User: The target is the S1 motif domain of the rRNA biogenesis protein RRP5 from Arabidopsis thaliana.

Target sequence: GSVVHAEITEIKPFELRVNFGNSFRGRIHITEVNDASTSDEPFAKFRVGQSISARVVAKPCHTDIKKTQLWELSVK

Starting nanobody, numbered sequentially along the chain: QVQLVESGGRLVQTGGSLRLSCAASGDIFSRYSFGWFRQAPGKEREFVAAIYRDEGSPYYADSVAGRFTISRDNAKNTVALQMNSLKPEDTAIYYCAAARGYSIYTVRLYWGQGTQVTVSS

Backbone model:
């Protein structure tokens, strides 16, 4: 649960990608945005470069060392 | 506008397998990323799997990882969900979703009508 300040780096079809804490990468899945999974424009209130407050939900999965380690965040 | 029709949902026993299909029409298939979501009665719609148009590796919700496989067939304009080792908690209406980005500001989602999957004990 910690709240962090994250900058949106990319708006992907089913998730937002963000940076926080200088070197951490994260994502906010569509199901972690209120009402987004029933919306035609799930990320309409978000922009690349925007700073948002988000809650840490889970640490990265360590099963594939070759892939970017993404923290799971929420804005619910 | 892209139109999506899901098929293949039916009653299966615990431990069984089922393959869902989503036919896409009405626009250029290769412009879209696709996902499967599901919704059980009285629950919020939840993510199951996604396959992006630009990134070839699909990804999955933890609850289905290792059991479900999403794939796309650009020649047939279809997306499939292969569901193995089914459990009663997989019972839900399964929805196909298509997503297209238009700019740095917007992504648009299009939804199918859903197909019912029921997994009996």
């Amino acid at each position: 649960g910690s709240v962090v300040h994250a900058e949106i780096t990319e708006i992907k079809p089913f998730e937002l990608r963000v940076n926080f804490g200088n070197s951490f990468r994260g994502r906010i899945h569509i199901t972690e945005v209120n009402d987004a999974s029933t919306s035609d424009e799930p990320f309409a209130k978000f922009r690349v470069g925007q700073s948002i407050s988000a809650r840490v939900v889970a640490k990265p999965c360590h099963t594939d060392i070759k892939k970017t380690q993404l923290w799971e965040l929420s804005v619910k | 506008q892209v139109q999506l029709v899901e098929s293949g949902g039916r009653l299966v026993q615990t431990g069984g397998s089922l393959r869902l299909s989503c036919a896409a029409s009405g626009d250029i298939f290769s412009r879209y990323s696709f996902g499967w979501f599901r919704q059980a009665p009285g629950k919020e719609r939840e993510f199951v799997a996604a396959i992006y148009r630009d990134e070839g590796s699909p990804y999955y919700a933890d609850s289905v990882a290792g059991r479900f496989t999403i794939s796309r067939d650009n020649a047939k304009n279809t997306v499939a969900l292969q569901m193995n080792s089914l459990k009663p908690e997989d019972t839900a209406i399964y929805y196909c979703a298509a997503a297209r980005g238009y700019s740095i500001y917007t992504v648009r989602l299009y939804w199918g009508q859903g197909t019912q999957v029921t997994v009996s004990s």

Expert: All structures here are models, and every verdict on binding is a prediction drawn from them rather than a measurement.

User: How does S33V look for binding?

Expert: Unremarkable, with predicted binding about unchanged. In CDR1, Ser33 touches the target's Pro13, and valine reaches Phe14 too. Elsewhere, hydrogen bonds to the target's Glu15 disappear, perhaps offsetting the gain. The starting design remains the baseline.

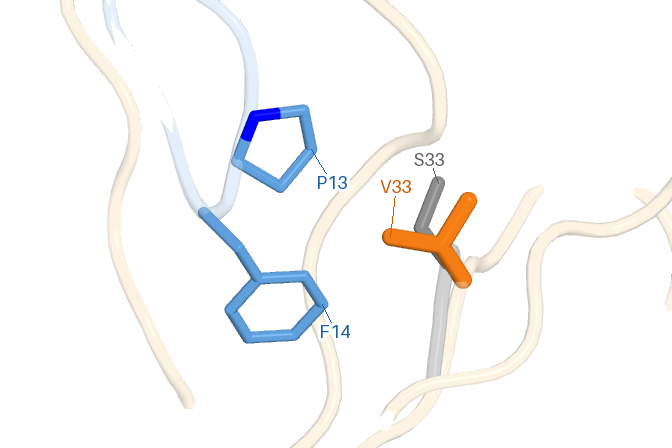
S33V beside the target's Pro13 and Phe14, with the old side chain gray, the new one orange and target residues blue. Each close-up shows one of several predicted models, with close polar atoms joined by dashes; a bond that most other predictions lack is treated as absent in the text.

User: Should L109V be considered a gain-of-binding variant?

Expert: No, it is predicted to be neutral, so the leucine stays. The shorter valine in CDR3 gives up the target's Phe14 but keeps the contact with Pro42 and the backbone hydrogen bond to Asp40.

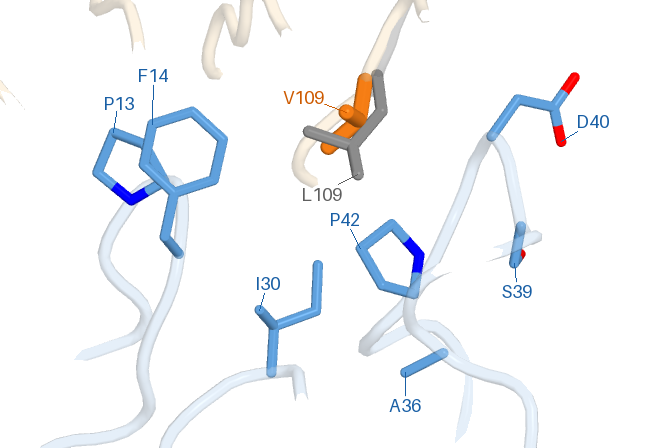
L109V with the target's Phe14, Asp40 and Pro42.

User: What happens to binding in the I104E variant?

Expert: It likely stays put, as does the baseline. Ile104 in CDR3 only grazes the target's Ile11 and Val48, so there seems little to lose when glutamate finds no lasting partner.

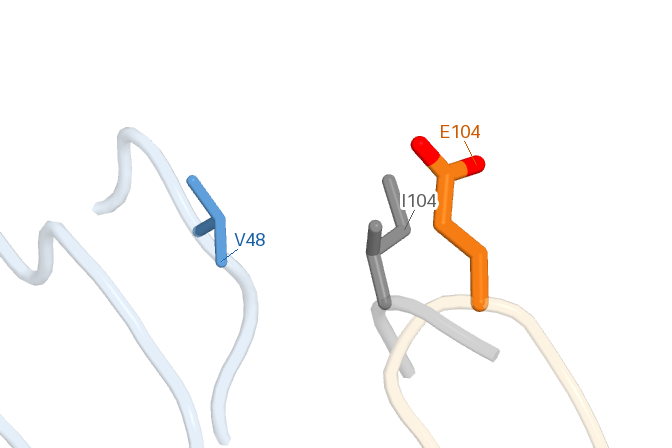
I104E near the target's Val48.

User: Can F34K+Y105R be regarded as beneficial for engagement of the target?

Expert: No, it is predicted to be detrimental and is dropped. The binder's Phe34 brushes the target's Phe14, and its Tyr105 rests against the target's Arg47. The mutant cannot be placed reliably. Lysine may disturb the nanobody's core, or arginine may repel Arg47, but neither is tested alone.

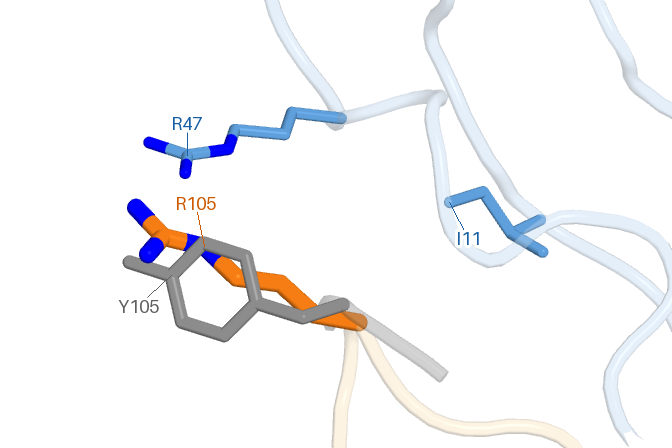
Y105R with the target's Ile11 and Arg47.

User: How does L109W look for binding?

Expert: Promising: predicted binding improves, and this becomes the baseline. Tryptophan keeps leucine's contacts with the target's Phe14 and Pro42 and adds Pro13, though the backbone bond to Asp40 goes. Its broad ring plausibly covers this nonpolar patch more fully than leucine or valine can.

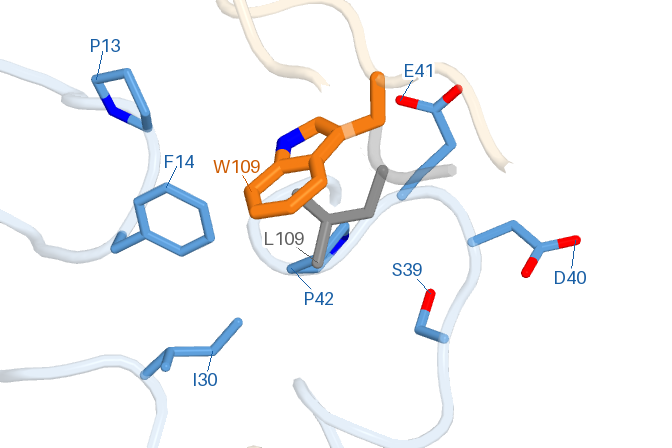
L109W among the target's Pro13, Phe14 and Pro42.

User: Should I104P be considered a gain-of-binding variant?

Expert: Yes, the predicted gain is large, and Pro104 joins the baseline. With Trp109 present, Ile104 touches the target's Glu10 and forms a backbone hydrogen bond with Ile11. Proline keeps only that bond, so the contacts do not explain the gain. It may help set the loop's shape.

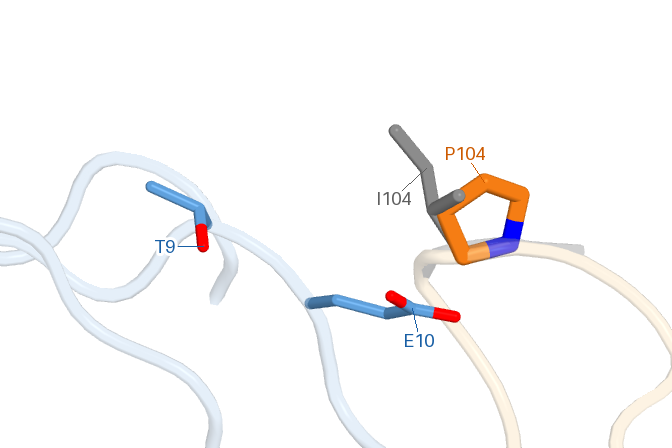
I104P near the target's Thr9 and Glu10.

User: What happens to binding in the A50F+Y59L variant?

Expert: It likely goes down sharply, so the pair is discarded. In CDR2, Ala50 meets the target's Phe14 and Tyr59 meets His29, whereas the mutant yields no trustworthy bound arrangement. Phenylalanine may crowd alanine's space, though Y59L could share the blame.

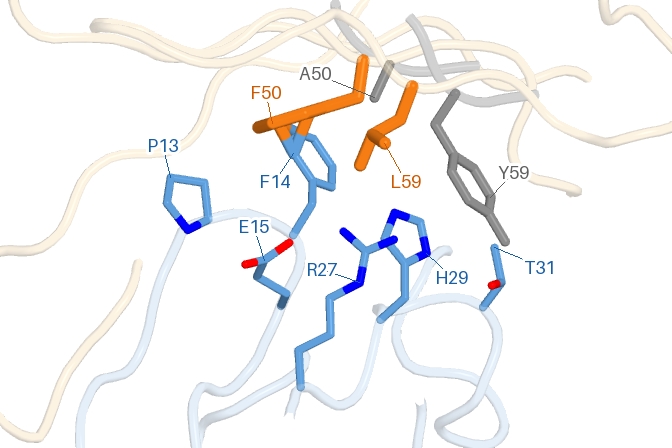
A50F+Y59L with the target's Phe14, Arg27 and His29.

User: Can A50N+G101Q be regarded as beneficial for engagement of the target?

Expert: Yes, it is predicted to be beneficial, and both mutations enter the baseline. Asn50 retains the contact with the target's Phe14 and adds a hydrogen bond to His29. In CDR3, Gly101 hardly reaches the target's Pro13, while glutamine lies along Lys12 and Pro13 and hydrogen-bonds to Glu10 and the Ile11 backbone. Both amides find polar partners, so either or both may be responsible.

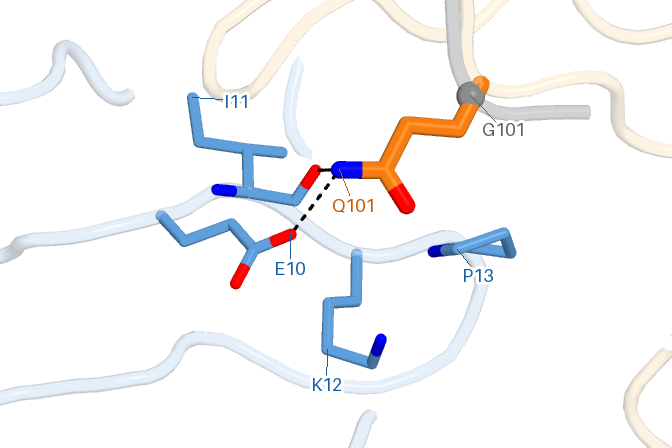
G101Q with the target's Glu10, Ile11, Lys12 and Pro13.

User: How does N50A+W109Y look for binding?

Expert: Poor; predicted binding deteriorates, and the baseline holds. Alanine cannot hydrogen-bond to the target's His29. Tyr109 picks up the target's Glu41 and a hydrogen bond to the Pro13 backbone, but leaves Phe14. Either loss could account for the decline.

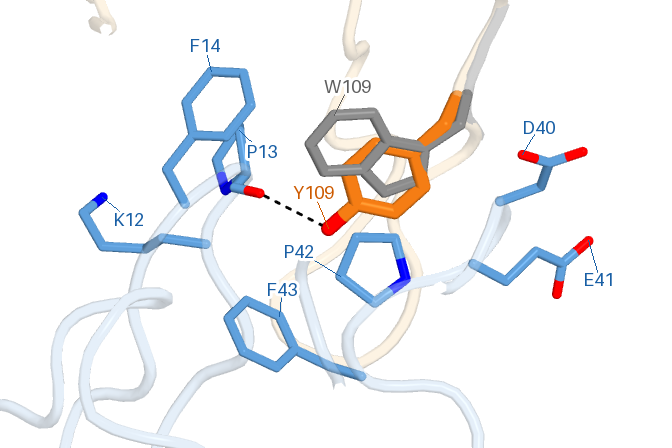
W109Y with the target's Pro13, Phe14, Glu41 and Pro42.

User: Should N50D be considered a gain-of-binding variant?

Expert: No, it is expected to be neutral, and Asn50 stays. Aspartate keeps both the contact with the target's Phe14 and the hydrogen bond to His29, suggesting that size and hydrogen bonding matter more here than charge.

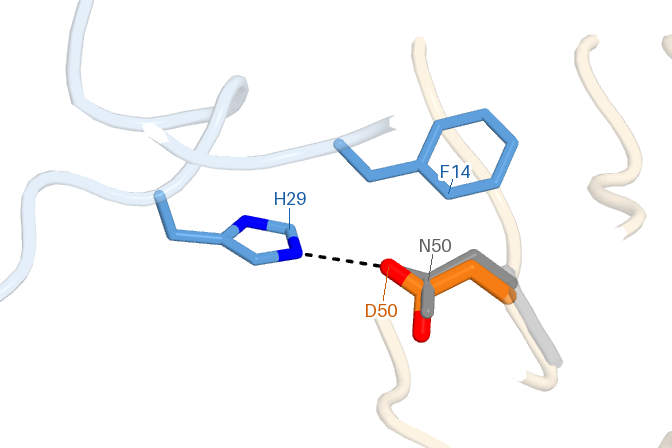
N50D with the target's Phe14 and His29.

User: What happens to binding in the Y52L+A99G variant?

Expert: It likely goes down, so neither is kept. Tyr52 in CDR2 covers the target's Lys12 through Glu15, hydrogen-bonding to Glu15 and the Phe14 backbone. Leucine has no hydroxyl and only skims that stretch. In CDR3, glycine loosens Ala99's contact with the target's Pro13. Both thin the interface, and their effects cannot be separated.

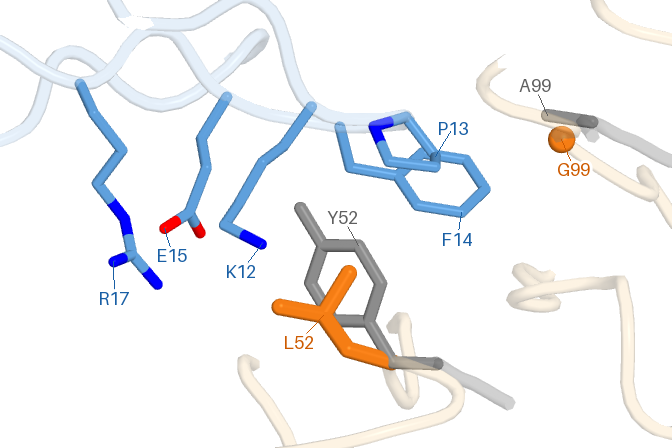
Y52L+A99G with the target's Lys12, Pro13, Phe14 and Glu15.

User: Can Y59M+P104R be regarded as beneficial for engagement of the target?

Expert: No, it is predicted to be inconsequential, and the baseline stands. Met59 keeps tyrosine's contact with the target's His29 but loses Arg27. Arg104 preserves the backbone bond to the target's Ile11 and touches Glu10. Proline therefore seems replaceable here, possibly because a positive charge suits that acidic neighbor, although the two mutations could be offsetting each other.

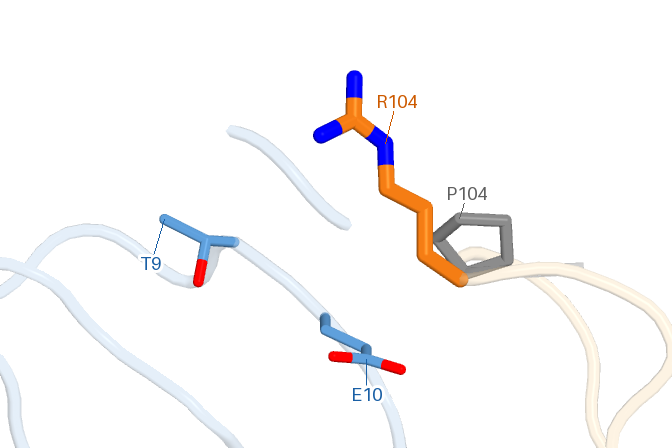
P104R near the target's Thr9 and Glu10.

User: How does N50Y look for binding?

Expert: Poor; modelled binding weakens, so Asn50 remains. Tyrosine still touches the target's Phe14 and hydrogen-bonds to His29, but its neighbors suffer. The binder's Phe47 loses Phe14 and His29, and its Tyr59 loses the target's Arg27. The bulky ring probably pushes these surfaces apart.

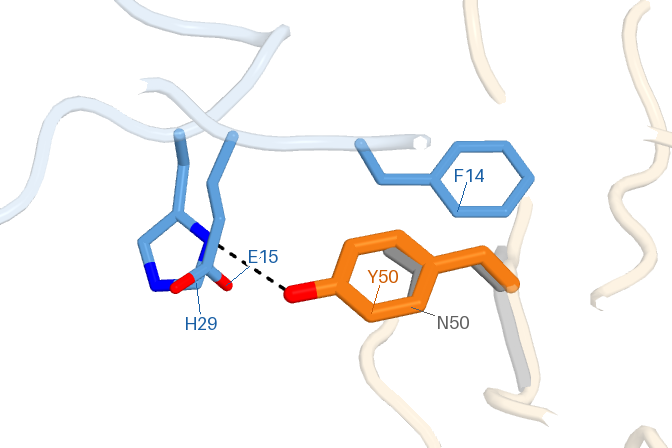
N50Y with the target's Phe14, Glu15 and His29.

User: Should N50Y+V107L be considered a gain-of-binding variant?

Expert: No, it is predicted to lose a great deal of binding and is set aside. Tyr50 adds a hydrogen bond to the target's Glu15, but the same neighboring contacts vanish. In CDR3, Val107 touches the target's Ile11 and Pro13, while leucine keeps only Pro13. The drop exceeds that of N50Y alone, suggesting leucine fits less well, at least alongside Tyr50.

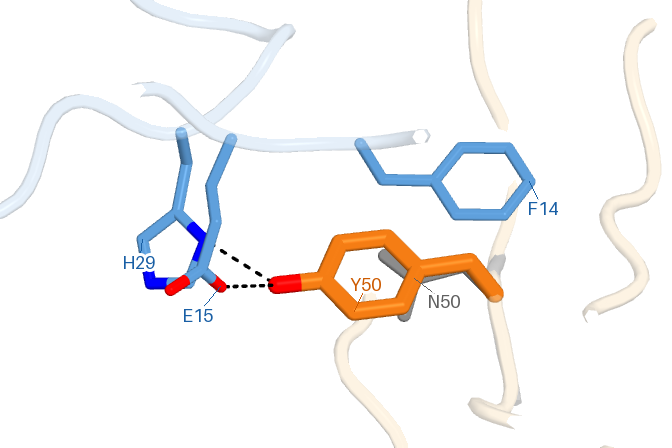
N50Y, from the double mutant, with the target's Phe14, Glu15 and His29.

User: What happens to binding in the Q101W+Y105M variant?

Expert: It likely goes down, leaving the baseline as it is. Tryptophan forfeits Gln101's hydrogen bonds and only brushes the target's Glu10 and Ile11. Methionine loses Tyr105's contact with the target's Val48. The backbone bond from the binder's Pro104 to Ile11 also goes, so together they seem to loosen CDR3's hold.

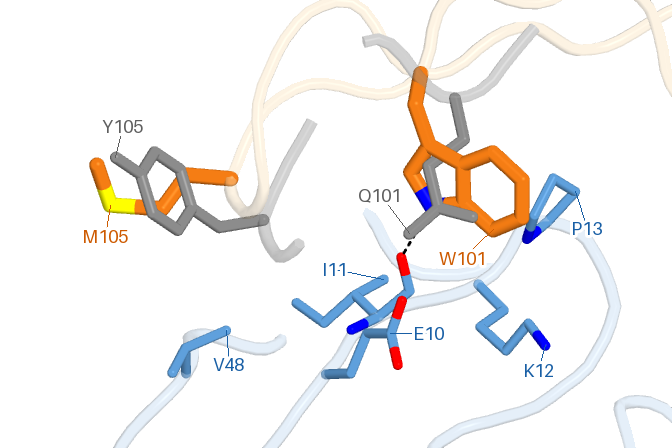
Q101W+Y105M with the target's Glu10, Ile11 and Val48.

User: Can G35P be regarded as beneficial for engagement of the target?

Expert: No, it is predicted to be strongly detrimental and is not kept. Proline, at the end of CDR1, touches the target's Phe14 more firmly than glycine does. However, the binder's Phe37 and Phe47 lose Phe14, and its Asn50 loses the bond to the target's His29. Proline may intrude on the space for Phe14 or distort its own strand.

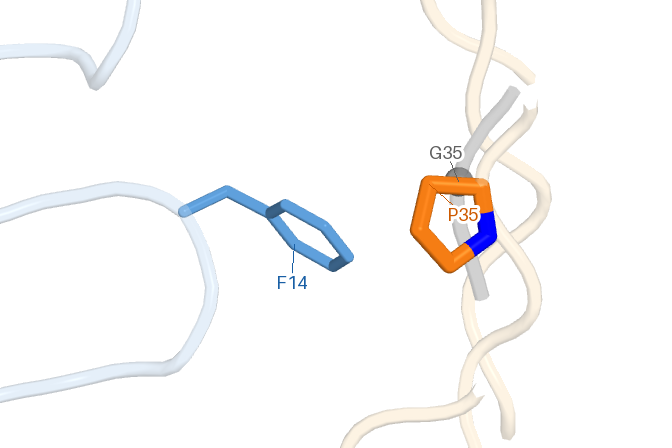
G35P beside the target's Phe14.

User: Which design is best overall, and what does this target want from a binder?

Expert: The best carries A50N+G101Q+I104P+L109W. It is predicted to bind far better than the starting design, with a confidently modelled interface.

Final sequence: QVQLVESGGRLVQTGGSLRLSCAASGDIFSRYSFGWFRQAPGKEREFVANIYRDEGSPYYADSVAGRFTISRDNAKNTVALQMNSLKPEDTAIYYCAAARQYSPYTVRWYWGQGTQVTVSS

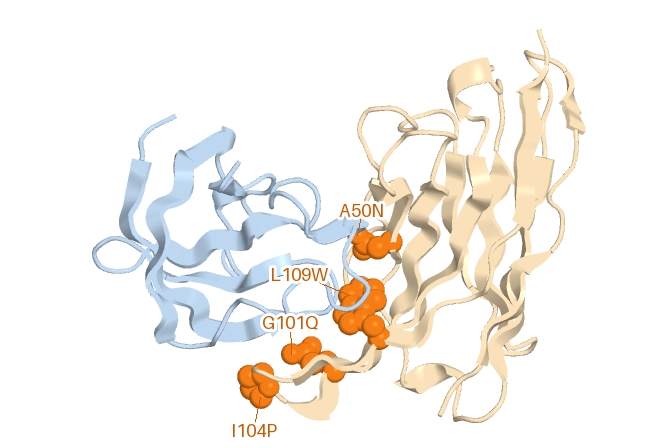
The whole final complex, with the target pale blue, the binder pale orange and the mutated side chains as orange spheres.

The predictions favor surrounding the target's Pro13 and Phe14 with nonpolar surface. The binder's Trp109 and Tyr52 reach both, framework Phe37 and Phe47 meet Phe14, and Ala99 and Val107 meet Pro13. A broad aromatic ring is favored at 109, while glycine at 35 appears to leave needed room.

Around that center, they favor polar partners: a compact asparagine or aspartate at binder position 50 for the target's His29, Tyr52 for the target's Glu15, and Gln101 for the target's Glu10 and Ile11 backbone, though the support for 52 and 101 comes from paired mutations. At binder position 104, proline gives a large predicted gain, and arginine appears tolerated alongside Met59. Both keep the backbone bond to the target's Ile11.

They disfavor bulky rings at binder position 50, proline at 35, and paired changes that strip the hydrogen bonds of Tyr52 or Gln101. An added contact is not expected to help when it costs the neighboring residues theirs.